Target, a carboxymuconolactone decarboxylase family protein from Methylophilus: MTPRLAFWELSPELMASYTALNHQLEKSTLGKPFIELINLRVSHINGCAYCLGIHAKSLRAAGESNSRIDQLGGWQVSDQYTEKERAALAWTDAVTNIVTSGTPDDVFNALKTHFTDQEISDLTFAIITMNALNRLGISMRK

Starting antibody Fv (residues marked VH or VL, numbered sequentially along each chain): VH: QVQLVQSGAEVRKPGASVKVSCKASGDTFGDLDISWVRQAPGQGLEWMGGIYHLFDMKNYAQAFQGRVTITANESTSTAYMELSSLRSEDTAIYYCAREEEKEDAFLYWGAGTLVTVSS VL: DIQMTQSPSTLSASIGDRVTITCRASEGIDNYLAWYQQKPGKAPKLLIYKASSLQSGAPSRFSGSGSGTDFTLTISSLQPDDFATYYCQQSFSLPFTFGGGTKLEIK

Predicted complex (target, then binder):
Amino acid sequence: MTPRLAFWELSPELMASYTALNHQLEKSTLGKPFIELINLRVSHINGCAYCLGIHAKSLRAAGESNSRIDQLGGWQVSDQYTEKERAALAWTDAVTNIVTSGTPDDVFNALKTHFTDQEISDLTFAIITMNALNRLGISMRK
Amino acid sequence: QVQLVQSGAEVRKPGASVKVSCKASGDTFGDLDISWVRQAPGQGLEWMGGIYHLFDMKNYAQAFQGRVTITANESTSTAYMELSSLRSEDTAIYYCAREEEKEDAFLYWGAGTLVTVSS
Amino acid sequence: DIQMTQSPSTLSASIGDRVTITCRASEGIDNYLAWYQQKPGKAPKLLIYKASSLQSGAPSRFSGSGSGTDFTLTISSLQPDDFATYYCQQSFSLPFTFGGGTKLEIK
């Protein structure tokens, strides 16, 4: 399937802004492998096939186990994830599905036992950024 | 170990374009997060721009905005830098380099491609 | 853009000397600072990453220090092989920028 539009060529300055944002996210104390796990989960929820391939490959290169990659869609009932990861995945789902979830207080408050305020802010930016890129990729058939 | 193999030297007239290639080799090629850095004779290093594997996202230094185009072909593990509207001041060695996550620095460099712009 | 100011531009020293090269960022870059060595006709070679970490294979006489805006590369005992030009580079934010270079000449 060919893309509807080559948006990365048509809007290069807008894409450069996303590049700069991703570069800053990679410096977060959350760490790149953790952010990639979140990116993979966002991409699962939104159904971005291109992004799924990129993030799964990145996680394998970082040493992530196949079982954790394969089970991420069922994280709620899997024993493969730490309490810290489960708190972040719940927030990821809530922010991604914001229209229906309303980002409940109990989901947000669970983050505070595992993350600093800056890390919660960074996590939210990572989720939002991956949602935006998923929308570009899906809508333009990348 | 990653090796970056660049295309050979080029000679161009002012107003022309040049396209330099950079092939990442080895069975452990990784992603194509490649930057281009140039060095005019007797001058320092100047970052021109880079391409990042997610969506082929790009960022260019302001001095080259509008004249440089960086692309990649993942199937051949090759990145390209095209510089248009060449001037004599563009005579330089053009390096490709790969930023490594652990180092947050350019660990792997190509040997460089000399581009000469003369009448 | 973050400007990297490197000094001195040229430095002459004798074998065995302790040599210091400085690099100043126009704004804070934490420890996202690298040092490269470049010999004539060759590509730059990474010496120091994240301000103070010595790259594998680099001689132990090289060390880096600093954080924020002020950074230093030190050669504890200069050797003939150290004749080269040295560059600092920030990787804190795009666009990446290099210092102007320090040419080290051995007396």

All structures and binding outcomes here are computed predictions, and none has been measured.

## Mutant 1

The edits are VH Phe55 to Thr and VL Leu94 to Ser. VH Phe55, in CDR-H2, sits among target Phe7, Tyr50, Cys51, Leu133, Gly137 and Lys142, with a backbone hydrogen bond to Tyr50. VL Leu94, in CDR-L3, rests on target Thr19 and His23.

With both applied, predicted contact with the target weakens sharply, and the starting design remains the current lead. No reliable bound structure emerges. Small polar side chains probably cannot replace the lost hydrophobic surface.

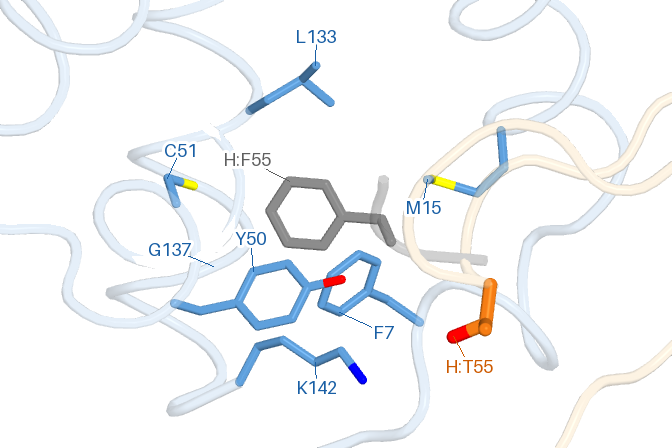
VH Phe55 to Thr overlaid on the earlier pose near target Phe7, Tyr50 and Leu133, with the old side chain gray, the new orange and target residues blue. Dashes in these pictures mark polar contacts in a single prediction; the text follows the consensus of the predictions, so the two can differ.

## Mutant 2

This mutant combines VH Phe55 to Ile, VH Lys58 to Trp and VL Phe96 to His. VH Phe55 fills its pocket, VH Lys58 grazes target Ala16 and Thr19, and VL Phe96 lies against target His23.

The modelled interface is less stable, so the edits are dropped. VH Trp58 reaches target Trp8, but VH Ile55 is out of the pocket and VL His96 only brushes target His23. Neighboring CDR-H2 residues also lose target Ile54, suggesting that the loop has shifted without its aromatic anchor.

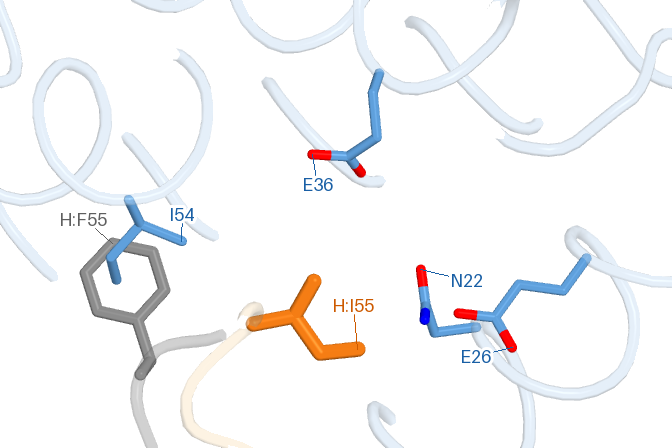
VH Phe55 to Ile, with the old binder overlaid on the new pose, near target Asn22, Glu26, Glu36 and Ile54.

## Mutant 3

The edits are VH Phe29 to Tyr, VL Tyr32 to Phe and VL Ser93 to Leu. VH Phe29 has no consistent contact, VL Tyr32 leans on target Lys27, and VL Ser93 skims target His23 and Gln24.

Once these are in the sequence, predicted affinity is higher, and this becomes the current lead. VH Tyr29 meets target Ala61, VL Leu93 packs against Gln24, and VL Phe32 holds Lys27, which gains a salt bridge from VH Asp104. The added packing and charge pairing may share the credit.

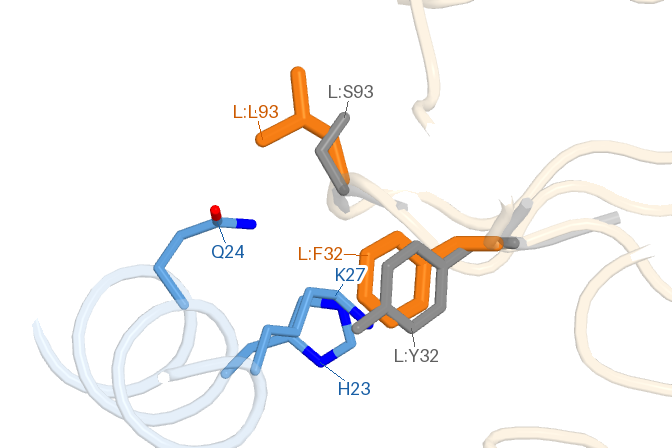
VL Ser93 to Leu and VL Tyr32 to Phe beside target His23, Gln24 and Lys27.

## Mutant 4

VH Asp31 goes to Lys, VH Lys58 to Arg and VH Asp104 to Gln. The first two lightly touch target Ser58 and Ala16/Thr19, respectively, while VH Asp104 pairs with target Lys27.

Following these edits, the binder is expected to bind about as strongly as before, and they are not kept. VH Arg58 packs against target Trp8, VH Gln104 hydrogen-bonds to Lys27, and VH Asp56 pairs with Lys142. VH Lys31, however, brings positive charge near target Lys32. Gains and costs may cancel.

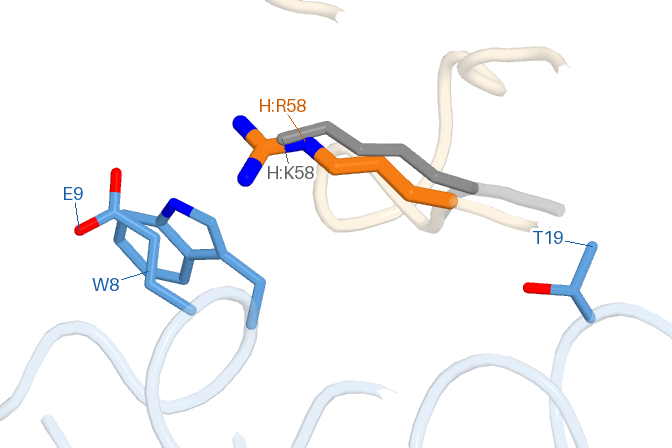
VH Lys58 to Arg near target Trp8, Glu9 and Thr19.

## Mutant 5

The edits are VH Tyr52 to Arg, VH Met57 to His and VH Asp104 to Glu. VH Tyr52 grazes target Thr19, Asn22 and Glu26, VH Met57 lies across Met15, Tyr18, Thr19 and Leu133, and VH Asp104 bridges to Lys27.

Together they are a large predicted setback and are discarded. VH Glu104 preserves the bridge. VH Arg52 pairs with target Glu26 but approaches Lys32, and VH His57 loses target Tyr18 and Leu133. Repulsion and poorer hydrophobic coverage are plausible causes.

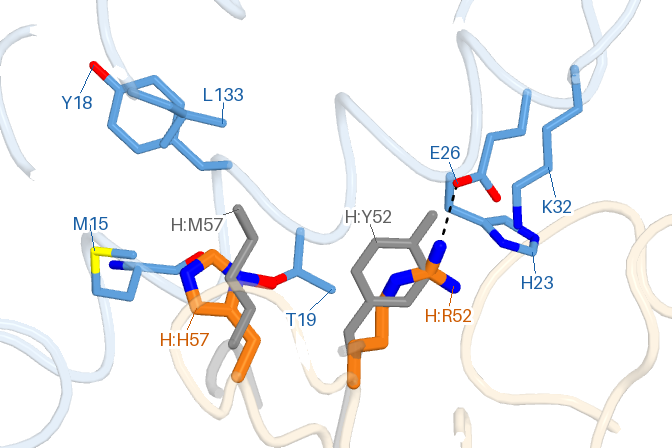
VH Met57 to His and VH Tyr52 to Arg among target Met15, Tyr18, Thr19, Glu26 and Lys32.

## Mutant 6

Here VH Asp56 goes to Val, VH Met57 to Ala and VL Phe92 to His. VH Asp56 just reaches target Tyr50, VH Met57 covers the Tyr18 patch, and VL Phe92 makes backbone hydrogen bonds to target His23 and Gln24.

Versus the current lead, this mutant is predicted to bind worse and is set aside. VH Val56 finds target Trp8, but VH Ala57 retains only Thr19. VL His92 loses the bond to target His23, and VL Leu94 loses its packing. Alanine is probably too short to stand in for methionine.

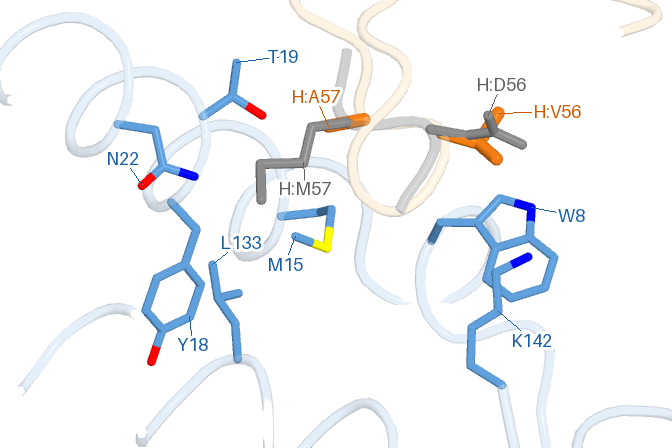
VH Met57 to Ala and VH Asp56 to Val near target Trp8, Met15, Tyr18, Thr19 and Leu133.

## Mutant 7

The edits are VH Tyr29 to Val and VH Leu54 to Met. VH Tyr29 touches target Ala61, and VH Leu54 sits against target Ile54 and His55.

With these applied, modelled contact should stay about as strong, so the current lead stands. VH Met54 keeps both partners, as suits a similar hydrophobic side chain. VH Val29 loses target Ala61, which suggests that contact contributes little.

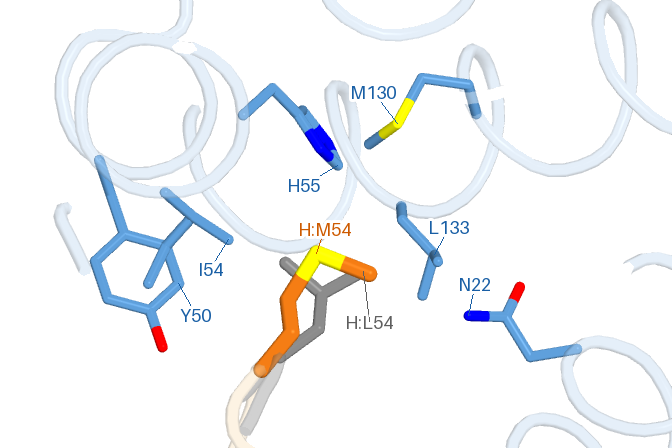
VH Leu54 to Met beside target Tyr50, Ile54 and His55.

## Mutant 8

This mutant carries VH Phe55 to Asp, VL Phe92 to Tyr and VL Leu94 to Asn. VH Phe55 occupies its pocket, VL Phe92 bonds through the backbone to target His23 and Gln24, and VL Leu94 covers Thr19, Ala20 and His23.

The predicted interface is far less stable, and nothing is kept. The complex has no dependable pose. Burying a carboxylate in a largely nonpolar pocket would be costly, though, as in mutant 1, VL Leu94 turns polar at the same time.

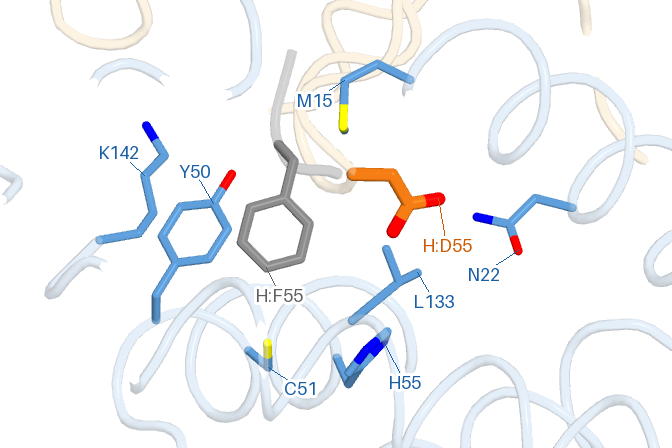
VH Phe55 to Asp overlaid on the earlier pose near target Tyr50, Cys51, Leu133 and Lys142.

## Mutant 9

Both edits fall in CDR-H3: VH Glu101 to Leu and VH Asp104 to Thr. VH Glu101 lies against target Lys32, and VH Asp104 pairs with target Lys27.

Once they are in, computed affinity is lower, and they are dropped. VH Leu101 still packs against target Lys32 and adds a backbone hydrogen bond, but VH Thr104 leaves Lys27. Removing both acids beside two lysines probably sacrifices electrostatic attraction.

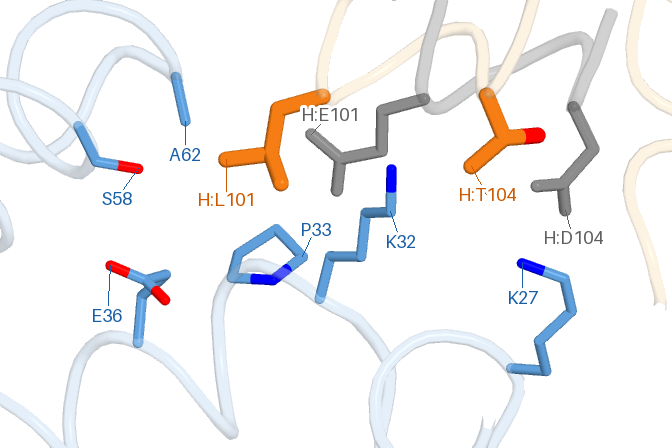
VH Glu101 to Leu and VH Asp104 to Thr near target Lys27 and Lys32.

## Mutant 10

The edits are VH Tyr52 to Ser, VH Phe55 to Leu and VL Phe32 to Leu. VH Tyr52 skims target Thr19, Asn22 and Glu26, VH Phe55 fills its pocket, and VL Phe32 leans on target Lys27.

Following these edits, predicted binding is much weaker, so the current lead stays. VL Leu32 keeps its contact, but VH Ser52 has no steady partner and VH Leu55 misses target Cys51 and Gly137. New salt bridges elsewhere apparently cannot make up for the two lost CDR-H2 rings.

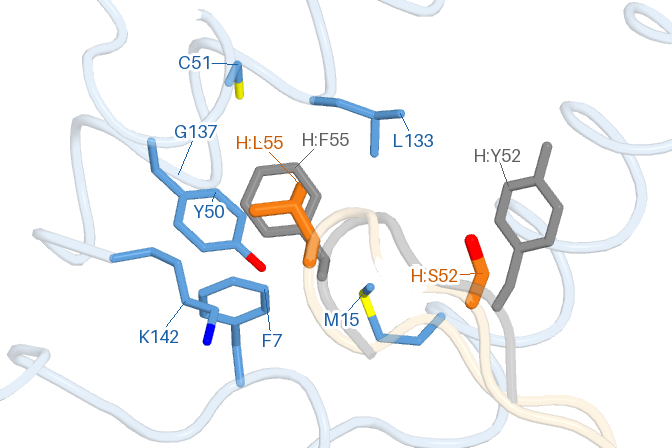
VH Phe55 to Leu and VH Tyr52 to Ser, with target Phe7, Tyr50, Cys51, Leu133 and Gly137.

## Mutant 11

VH Asp31 goes to Asn and VH Asp56 to Phe. The old residues make only glancing contacts, with target Ser58 and Tyr50 respectively.

The pair is a predicted improvement for binding and becomes the current lead. VH Phe56 packs against target Trp8 and Lys142, while VH Asn31 brushes Ile54 and Ser58. The ring likely adds useful burial, and here, unlike with valine in mutant 6, VH Met57 remains. Neither edit is tested alone.

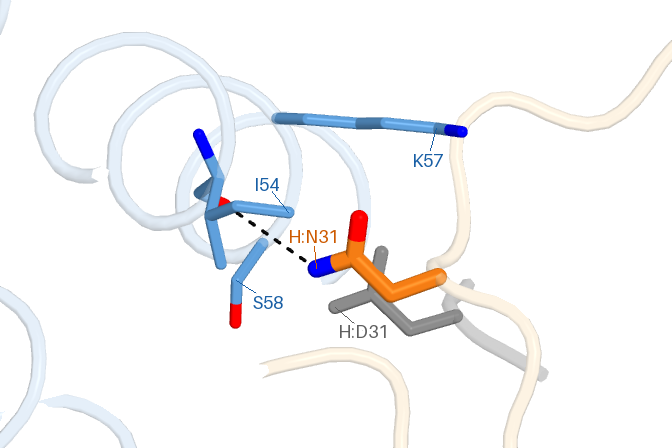
VH Asp31 to Asn near target Ile54, Lys57 and Ser58.

## Mutant 12

The edits are VH Phe55 to Trp and VL Leu93 to Met. VH Phe55 holds its usual pocket, and VL Leu93 rests on target Gln24.

Versus the current lead, the mutant is expected to bind worse and is not kept. VH Trp55 retains every pocket partner and adds target Cys48, while VL Met93 loosens from Gln24 and VH Lys58 loses a backbone bond to Thr19. The larger ring may crowd the pocket, but the contacts do not settle the cause.

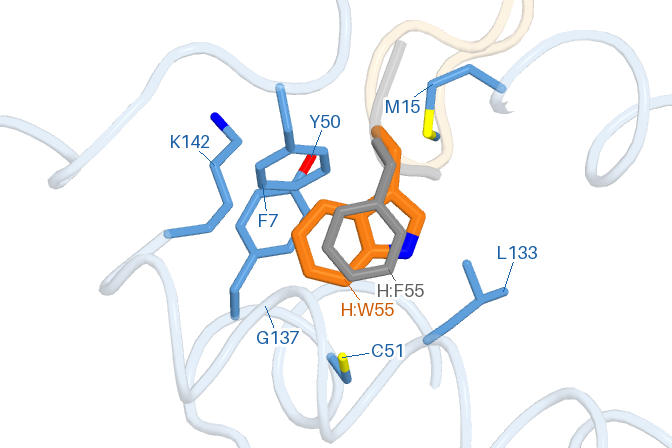
VH Phe55 to Trp among target Phe7, Tyr50, Cys51, Leu133 and Lys142.

## Mutant 13

VH Met57 goes to Gln and VL Ser91 to Tyr. VH Met57 covers target Tyr18, Thr19 and Leu133, and VL Ser91 makes backbone hydrogen bonds to target His23 and Lys27.

With both applied, predicted contact weakens, and they are discarded. VL Tyr91 keeps those bonds, though CDR-H3 trades packing at target Lys32 for Ala61 and Ala62. VH Gln57 hydrogen-bonds to target Thr19 but, like histidine and alanine, loses Tyr18 and Leu133. That patch seems to want a long nonpolar side chain.

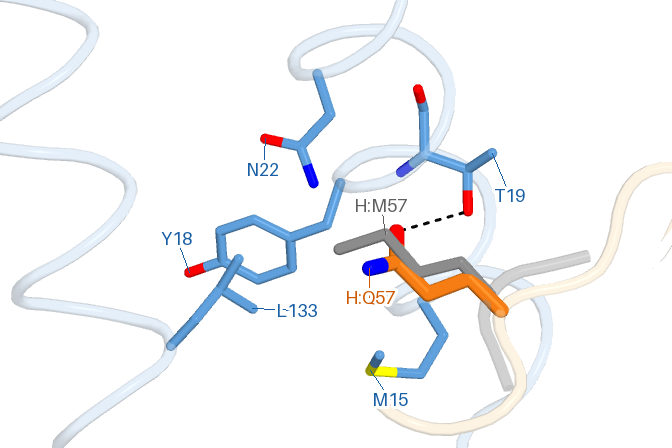
VH Met57 to Gln near target Met15, Tyr18, Thr19 and Leu133.

## Mutant 14

The edits are VH His53 to Ser and VL Asp30 to Arg. VH His53 touches target Ile54 and makes a backbone hydrogen bond to Tyr50. VL Asp30 has no regular partner.

The modelled interface is more stable, making this the current lead. VH Ser53 keeps the backbone bond, and VH Asn31 now packs against target Ile54, perhaps using the freed space. VL Arg30 is long enough to hydrogen-bond to the backbone of target Lys27. Either change could contribute.

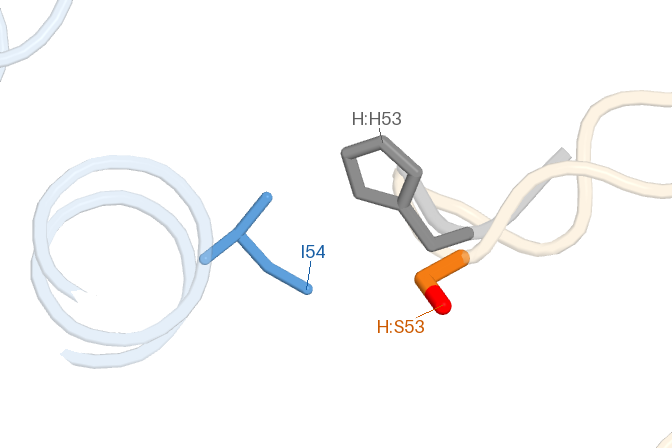
VH His53 to Ser beside target Ile54.

## Mutant 15

This mutant combines VH Tyr52 to Trp, VL Phe32 to Leu and VL Leu93 to Gln. VH Tyr52 rests on target Thr19, VL Phe32 on Lys27, and VL Leu93 grazes His23 and Gln24.

Once these are in, predicted affinity is about unchanged, and the current lead stays. VH Trp52 loosens from target Thr19, both VL positions keep their contacts, and VH Glu99 pairs with target Lys27. VL Leu32 appears tolerated, pointing to the VH edits as the likelier trouble in mutant 10.

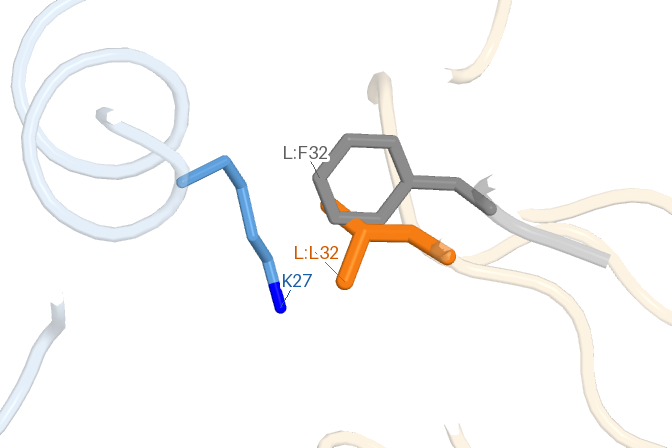
VL Phe32 to Leu beside target Lys27.

## What this target wants

The best design is mutant 14, predicted to bind far better than the start. It carries VH Tyr29, Asn31, Ser53 and Phe56, with VL Arg30, Phe32 and Leu93.

Final sequence: VH: QVQLVQSGAEVRKPGASVKVSCKASGDTYGNLDISWVRQAPGQGLEWMGGIYSLFFMKNYAQAFQGRVTITANESTSTAYMELSSLRSEDTAIYYCAREEEKEDAFLYWGAGTLVTVSS VL: DIQMTQSPSTLSASIGDRVTITCRASEGIRNFLAWYQQKPGKAPKLLIYKASSLQSGAPSRFSGSGSGTDFTLTISSLQPDDFATYYCQQSFLLPFTFGGGTKLEIK

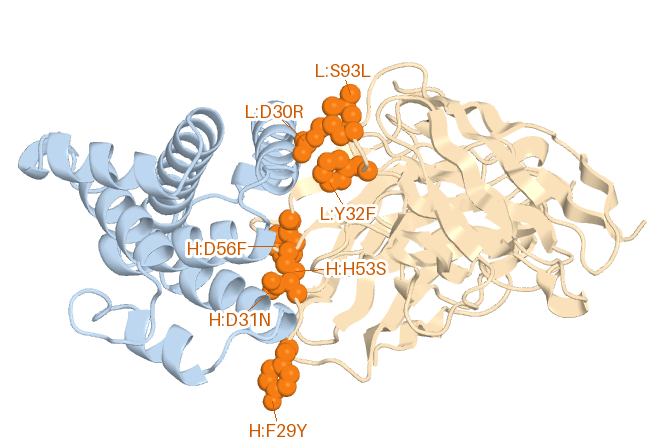
The final complex, with the target pale blue, the binder pale orange and the side chains that differ from the start as orange spheres.

The predictions favor a hydrophobic CDR-H2 against this mostly helical site. Its center is VH Phe55, in the pocket around target Phe7, Tyr50 and Leu133, with VH Met57 covering Tyr18 and Leu133. Every mutant replacing either fares worse, although always alongside other edits. Around them, the favored choices are phenylalanine at VH 56 against target Trp8, leucine or methionine at VH 54, an aromatic at VH 52, and small polar residues at VH 31 and 53.

Elsewhere, the predictions favor acids at VH 101 and 104 facing target Lys32 and Lys27, a nonpolar VL 32 against Lys27, and VL Arg30 reaching its backbone. They also favor keeping the backbone bonds of VL 91 and 92, and the packing of VL Leu94 and Phe96 on target His23.

They argue against resizing VH Phe55, shortening VH Met57, making either of these or VL Leu94 polar, and removing the VH 101 and 104 acids together. New hydrogen bonds and salt bridges do not appear to repay the loss of that hydrophobic core.